# Shaping a helical minibinder against a GIY-YIG protein

The starting design is a 73-residue minibinder with three helices and no confidently predicted position on its target, a GIY-YIG domain-containing protein from a viral metagenome.

Target sequence: MNQNYIIYLLINSNHNKTYIGITNNQIRRIRQHNGEITGGAKYTTSNKQNGEWQYYGWIKSKDSILIKNRALSIEKKIKIKSKKSKGSPIERRINAINILLLENNDLEFMIYNH

Starting binder: MSKKEIEKEQKKAQKKLLKQQKEQVKNLSEKEQKEFYKSLDKYKKKYGVKNFFDYVEAFSLALGEILIKKQNQ

The predicted pose of the binder on its target:
């Protein structure tokens, strides 16, 4: 079975911390990060005291599936580019994502809207 | 792809991203849209918008700020 991945961006409710990751199940993944079920990352679960985590947005393929290995590669590139960027945590993530999109025409970034 | 072809495809991708985000702004209430444009002006001043890339980045940050506030209400 082909699994379709996204690269997601989280922000905490205090807006001072971000997290970048990949998933094929957005609904379960945010619950994990907020400690509602097991499997959350140590960074997000240990930082829950600074406010609940929510999706800011995600990257997906426009017209095809995004396989896990490519999603992991993109995630790593975003993390590297973020470290080189200036500004607040979210500003660095947005800068890194926009640069990545210039390099990857088949990807798109969606800001999360409830 | 030549350098010019790459730049053309990059600009096309940025225009598509902006179009999608403009649709999200149109779906906001009038109050939320006013808040969005105020935030957009803030980010435009912060980055000193010099090109289309800077504008798209400021737009993304303003939209994300407003949508996050809406979600937390």
């Amino acid at each position: 079975m082909n699994q379709n991945y996204i690269i997601y961006l989280l922000i905490n409710s205090n807006h001072n911390k971000t997290y970048i990751g990949i998933t094929n199940n957005q609904i379960r993944r945010i619950r994990q990060h907020n400690g509602e079920i097991t499997g959350g990352a140590k960074y997000t679960t240990s930082n829950k005291q600074n406010g609940e985590w929510q999706y800011y947005g995600w990257i997906k393929s426009k017209d095809s599936i995004l396989i896990k290995n490519r999603a992991l590669s993109i995630e790593k590139k975003i993390k590297i580019k973020s470290k080189k960027s200036k500004g607040s945590p979210i500003e660095r993530r947005i800068n890194a994502i926009n640069i990545l999109l210039l390099e990857n025409n088949d990807l798109e970034f969606m800001i999360y809207n409830h | 792809m030549s350098k010019k072809e790459i730049e053309k495809e990059q600009k096309k991708a940025q225009k598509k991203l902006l179009k999608q985000q403009k649709e999200q702004v149109k779906n906001l209430s009038e109050k939320e849209q006013k808040e969005f444009y105020k935030s957009l002006d803030k980010y435009k001043k912060k980055y000193g918008v010099k090109n289309f890339f800077d504008y798209v980045e400021a737009f993304s940050l303003a939209l994300g700020e407003i949508l996050i506030k809406k979600q937390n209400q």

Nothing here is measured: all structures and outcomes are computed predictions. Each mutant is made from, and compared with, the best design so far, called the template. Mutations are always in the binder.

## 1. G64->E

Problem: G64, in helix 3, has no side chain and no reliably placed partners. What does a negatively charged glutamate do here?

Solution: Predicted binding is weaker. The mutant also lacks a settled position, so contacts cannot explain the difference.

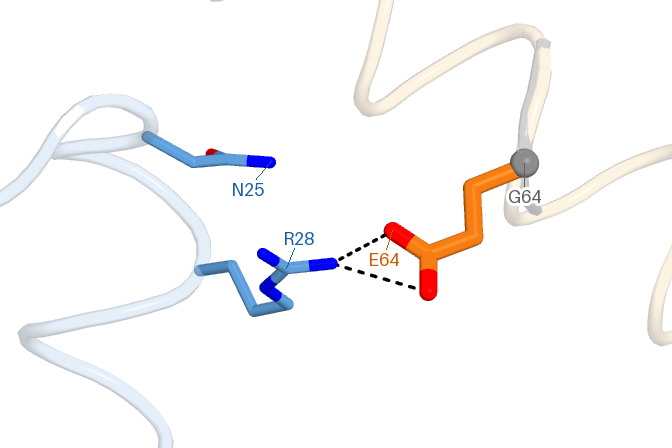
G64->E near target N25 and R28, with the old binder overlaid on the new pose (old residue gray, new residue orange, target residues blue). In every panel, a dashed line is a polar contact in that particular model; the text counts only contacts that most of the models share.

## 2. A13->F

Problem: A13, in helix 1, likewise has no assignable contacts. How does a large aromatic ring compare with its methyl group?

Solution: The calculation disfavors it. The binder's placement stays uncertain, leaving no structural explanation.

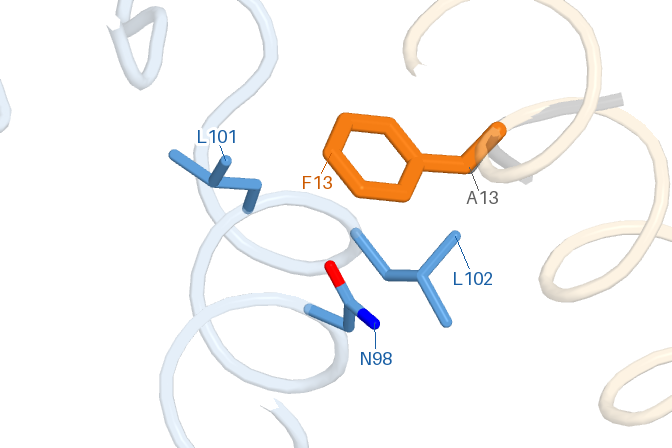
A13->F near target N98, L101 and L102, with the old binder overlaid on the new pose.

## 3. K16->R

Problem: K16, in helix 1, has no defined partner either. What follows from exchanging one positive side chain for another?

Solution: Predicted binding is much stronger, and this mutant becomes the template. The binder now has a defined position, with R16 hydrogen bonding to the backbone of target N105. Arginine's several hydrogen bond donors probably help anchor the helix, despite the like charge of target K62 nearby.

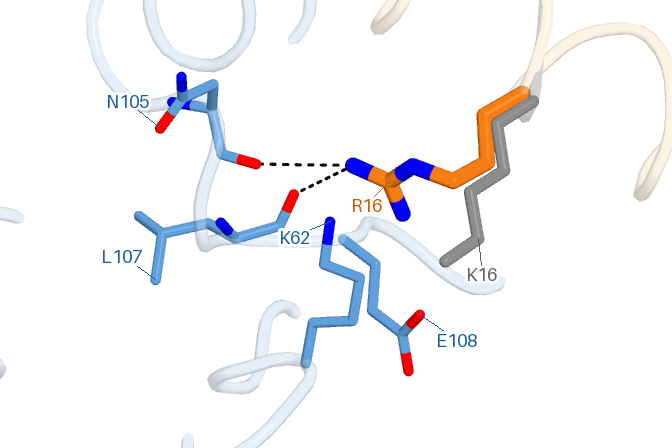
K16->R with target K62, N105, L107 and E108.

## 4. Q20->M

Problem: Q20, in helix 1, rests against target M110. How does a nonpolar methionine fare here?

Solution: It is expected to reduce affinity. M20 lies against the same target methionine, so the contacts offer no clear reason.

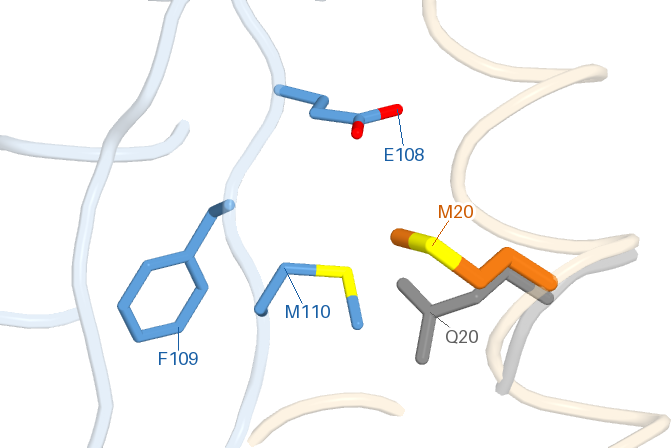
Q20->M beside target E108, F109 and M110.

## 5. Q24->M

Problem: Q24, in helix 1, hydrogen bonds to the backbone of target I111. What does methionine do at this position?

Solution: Predicted binding is far weaker, and the binder can no longer be placed reliably. Methionine cannot replace the amide's bond to the target strand, which may be an anchor for this template.

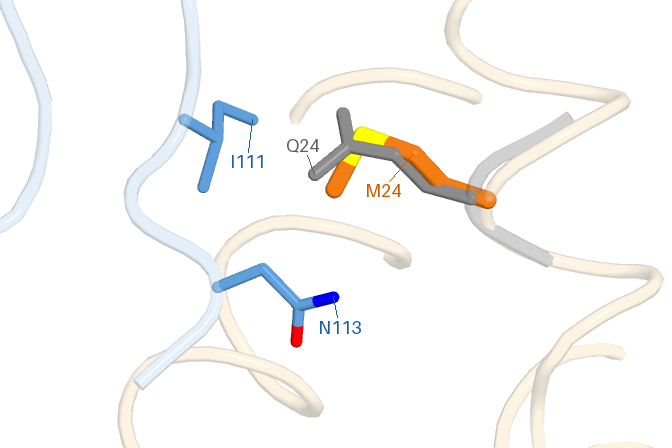
Q24->M near target I111 and N113, with the mutant overlaid on the template's pose.

## 6. N72->Y

Problem: N72, at the end of helix 3, hydrogen bonds to H15 in a target loop. What happens with tyrosine?

Solution: The mutant is disfavored by the calculation. Y72 instead leans on target Q54 and hydrogen bonds to it. The new partner apparently does not repay losing the old one or accommodating the ring.

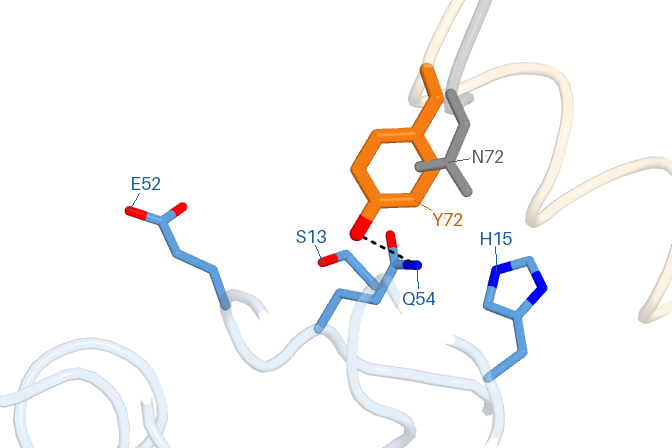
N72->Y with target S13, H15, E52 and Q54.

## 7. L61->G

Problem: L61, in helix 3, sits against E91 and I94 of a target helix. What is the effect of removing its side chain?

Solution: A large drop in affinity is expected, and no dependable binding position remains. Glycine gives up nonpolar packing and tends to destabilize helices, and either effect could contribute.

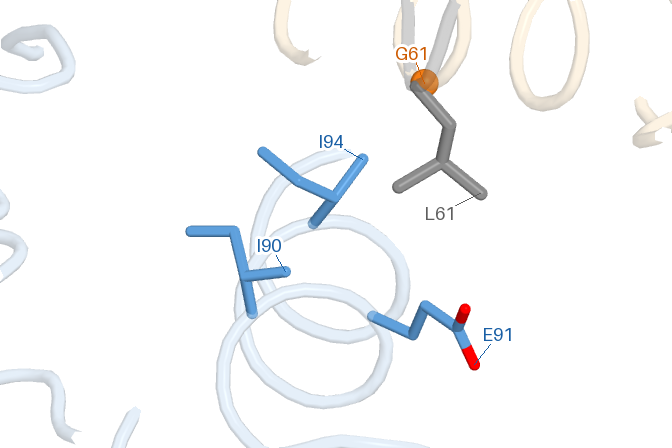
L61->G near target I90, E91 and I94, with the mutant overlaid on the template's pose.

## 8. L17->R

Problem: L17, in helix 1, touches target F109. How does a long, charged arginine compare?

Solution: Predicted binding weakens. R17 contacts target L101 instead. Binder Q10 gains a hydrogen bond to the backbone of target L102, but binder R16 loses its bond to target N105. A charge among these nonpolar residues may disturb how the helix sits.

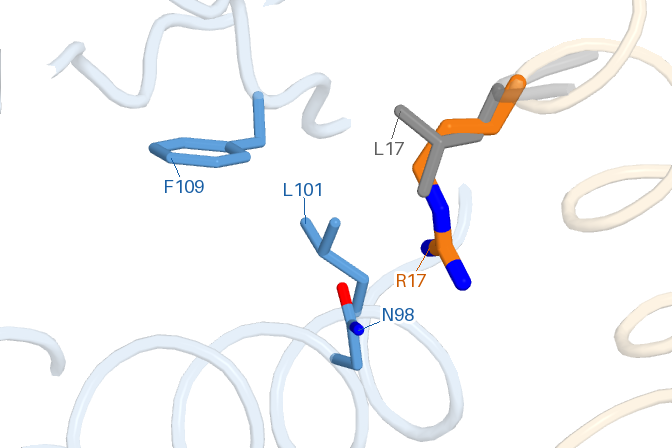
L17->R among target N98, L101 and F109.

## 9. Q24->L

Problem: The template still has Q24 bonded to the backbone of target I111. What does a branched, helix-friendly leucine do there?

Solution: The calculation strongly disfavors it, and the binder's position becomes uncertain. Two nonpolar replacements now behave alike, suggesting that this template depends on the amide's hydrogen bond.

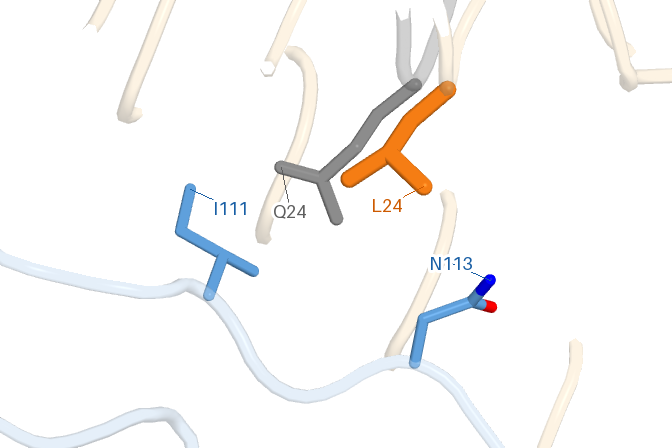
Q24->L beside target I111 and N113.

## 10. Q14->W

Problem: Q14, in helix 1, lies against target L102. What comes of offering that leucine a broad tryptophan ring?

Solution: Predicted binding is much weaker, with no well-defined complex. The rigid ring may be too large for a space that accepts flexible glutamine.

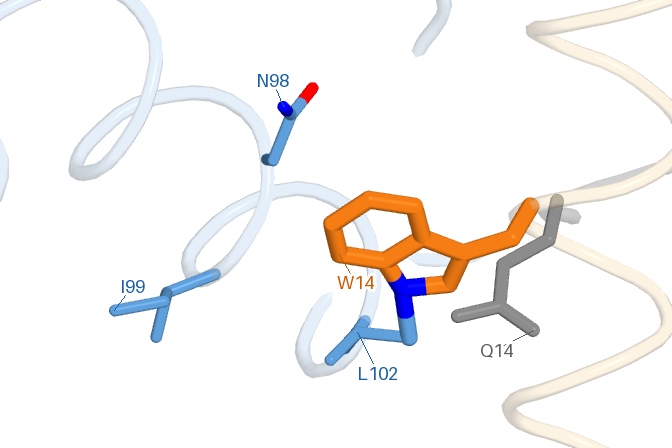
Q14->W near target N98, I99 and L102.

## 11. L61->F

Problem: Binder L61 contacts target E91 and I94. How does a larger hydrophobic residue fare?

Solution: Phenylalanine is expected to reduce affinity sharply, and the binder loses its defined placement. Together with the glycine result, this suggests a site that needs roughly leucine's size and shape.

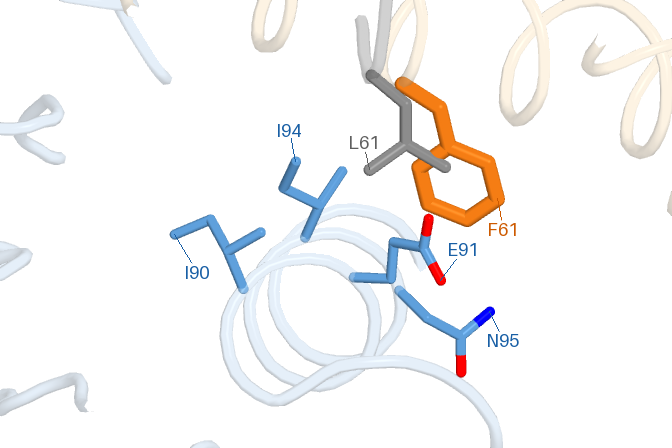
L61->F with target I90, E91, I94 and N95.

## 12. G64->V

Problem: In the current template, G64 only grazes target Y56 and I111. What happens when valine adds nonpolar bulk?

Solution: The mutant is heavily disfavored by the calculation and has no reliable position. Glycine may let helix 3 approach the target closely, which would also fit the earlier glutamate result.

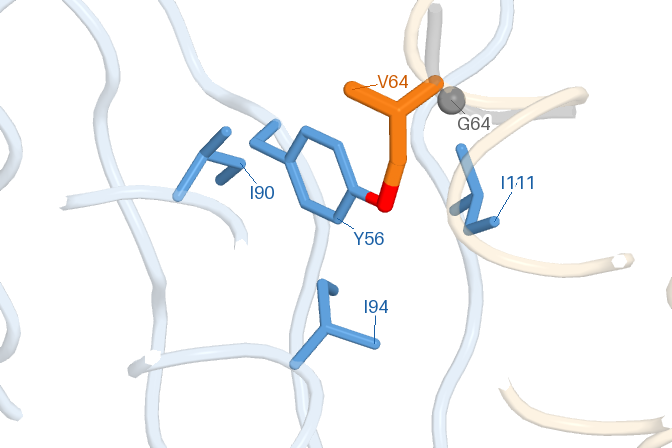
G64->V among target Y56, I90, I94 and I111.

## 13. L63->I + L67->Q + I68->L

Problem: In helix 3, L63 touches target I111, L67 touches target I111 and N113, and I68 touches target H15, Q54 and Y56. What do two changes in branching and a new amide do together?

Solution: Predicted binding falls steeply, and the arrangement of the complex becomes uncertain. Disrupted nonpolar packing on the target strands is plausible, but no single mutation can be blamed.

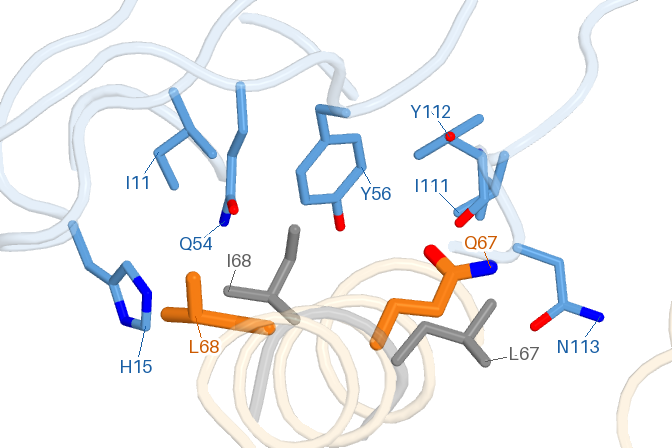
L67->Q + I68->L near target H15, Q54, Y56, I111 and N113, with the mutant overlaid on the template's pose.

## 14. E57->N

Problem: E57, in helix 3, lies against target N95 and hydrogen bonds to it. How does a shorter, neutral amide compare?

Solution: It is expected to enhance affinity and is carried forward. N57 still touches target N95 and hydrogen bonds to target N98, as binder S60 now does too. An amide both donates and accepts hydrogen bonds, which likely suits these asparagines.

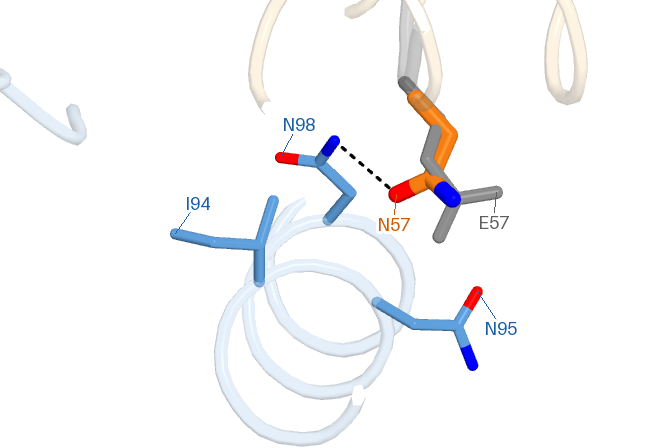
E57->N with target I94, N95 and N98.

## 15. S60->T

Problem: S60, in helix 3, now hydrogen bonds to target N98. What difference does threonine's extra methyl group make?

Solution: The calculation favors it, and T60 joins the template. It trades the hydrogen bond for packing against target I94 and F109, while binder I68 gains contact with target Q54. Filling a small nonpolar gap seems worth more than the serine's bond.

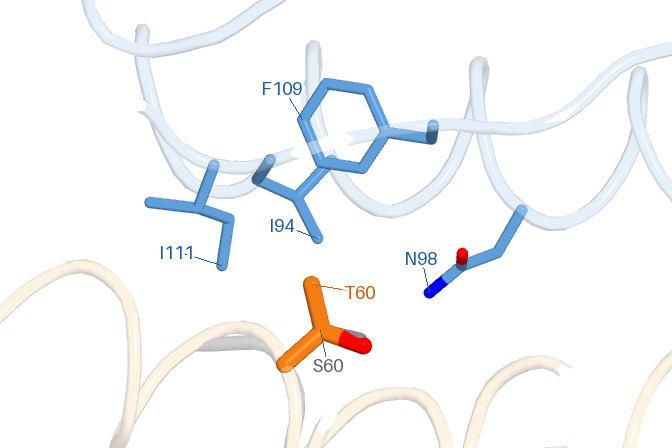
S60->T among target I94, N98, F109 and I111.

## 16. F53->Y

Problem: F53, in helix 3, covers target N98, I99 and L102. What does adding a hydroxyl to its ring do?

Solution: Predicted binding is far weaker. Y53 keeps those partners and adds hydrogen bonds to the side chain and backbone of target N95, so the contacts do not explain the loss. One possibility is the cost of removing water from the hydroxyl.

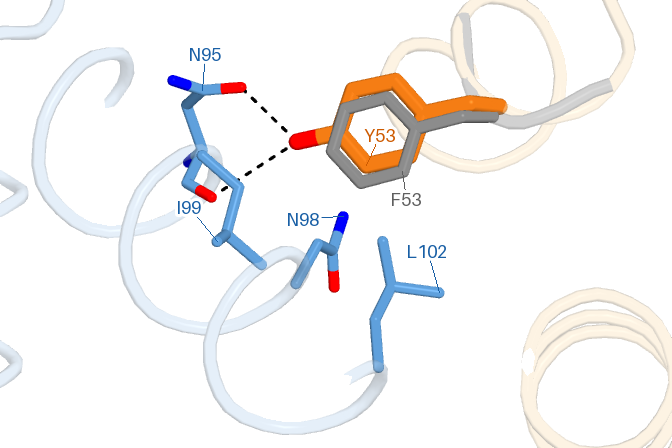
F53->Y with target N95, N98, I99 and L102.

## 17. Q20->R

Problem: Binder Q20 still rests on target M110. How does a positive charge fare here?

Solution: Predicted binding is essentially unchanged, and the template keeps glutamine. R20 retains the contact and forms a salt bridge with target E108. Competition from water may leave that pairing little net value.

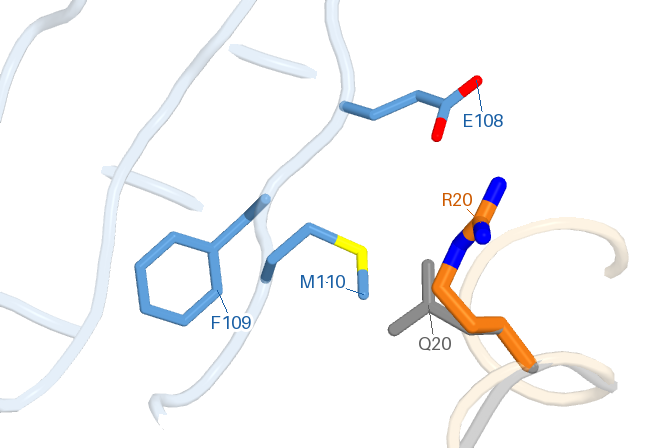
Q20->R beside target E108, F109 and M110.

## 18. A13->I + L17->Q + Q71->R

Problem: In helix 1, A13 has no consistent partner, and L17 now only brushes target N98, L101 and F109. In helix 3, Q71 touches target Y112 and hydrogen bonds to its backbone. What is the combined effect of replacing them?

Solution: Predicted binding is stronger, and all three mutations enter the template. I13 nestles against target L101, L102 and N105. Q17 contacts target L101 and F109 and bonds to the latter's backbone. R71 stays against target Y112 but bonds to target Q54.

Elsewhere, binder E9 and N57 gain hydrogen bonds to target N105 and N95, respectively, and binder L61 reaches target I90. Binder Y47 loses its hold on target E91. Closer seating of helix 1 may explain the gain, though the individual contributions cannot be separated.

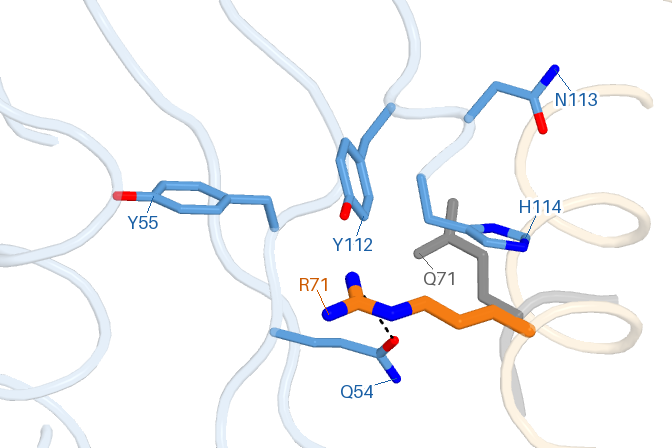
Q71->R near target Q54, Y112 and N113.

## 19. I13->Y + V56->T + G64->I

Problem: Binder I13 contacts target L101, L102 and N105. In helix 3, V56 lightly touches target N98, and G64 skims target Y56 and I111. What follows from two larger side chains and a polar substitution?

Solution: The combination is expected to reduce affinity greatly. Y13 keeps only target L101, T56 still hardly reaches target N98, and I64 meets target Y56. Binder L67 gains contacts with target Y56 and Y112, and binder K70 bonds to target N113. However, binder Q10 and Q14 leave target L102, and binder R16 loses its bond to the backbone of target N105. Loosening helix 1 probably outweighs the additions along helix 3, but no mutation is isolated as the cause.

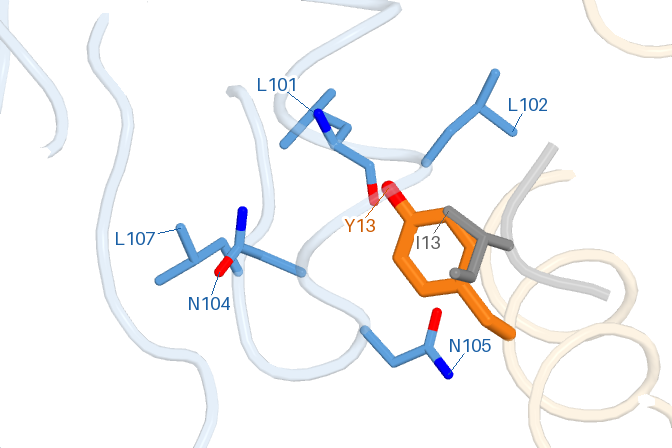
I13->Y near target L101, L102 and N105.

## The resulting design

The best design is mutant 18, carrying A13->I + K16->R + L17->Q + E57->N + S60->T + Q71->R. Its interface is confidently modelled, and its predicted binding is much stronger than that of the starting design.

Final binder: MSKKEIEKEQKKIQKRQLKQQKEQVKNLSEKEQKEFYKSLDKYKKKYGVKNFFDYVNAFTLALGEILIKKRNQ

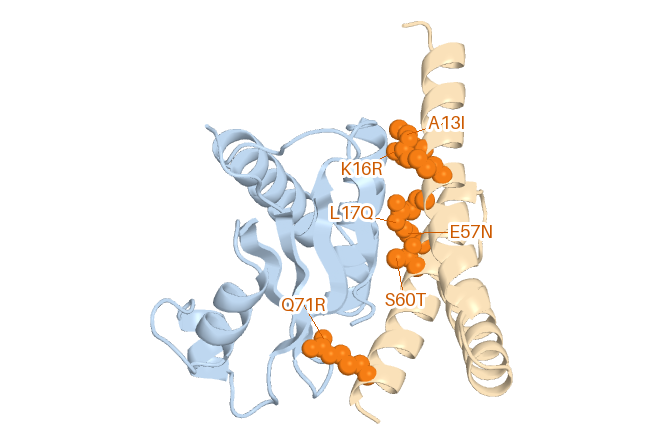
The final complex, with the target pale blue, the binder pale orange and the side chains that differ from the start as orange spheres.

## What this target wants from a binder

The predictions favor closely fitted nonpolar packing, bordered by hydrogen bonds. On binder helix 3, this means phenylalanine at 53 against target I99 and L102, threonine at 60 against target I94 and F109, and leucine at 61 against target I90, E91 and I94. A neutral amide at 57 suits target N95 and N98, and glycine is preferred at 64. Binder L63, L67 and I68 cover target I111 and Y56, while Y43 and K46 of binder helix 2 meet target E91.

On helix 1, the calculation favors polar side chains that reach the target backbone, most clearly arginine at 16. Glutamine at 24 is preferred over both nonpolar replacements, although its bond is not among the final contacts. Binder I13 and Q17, together with R71 on helix 3, are supported only as a set.

The predictions argue against added bulk at binder positions 14 and 64, removing or enlarging the side chain at 61, arginine at 17, methionine at 20, and tyrosine at 53 or 72. An extra hydrogen bond or salt bridge does not by itself ensure stronger predicted binding.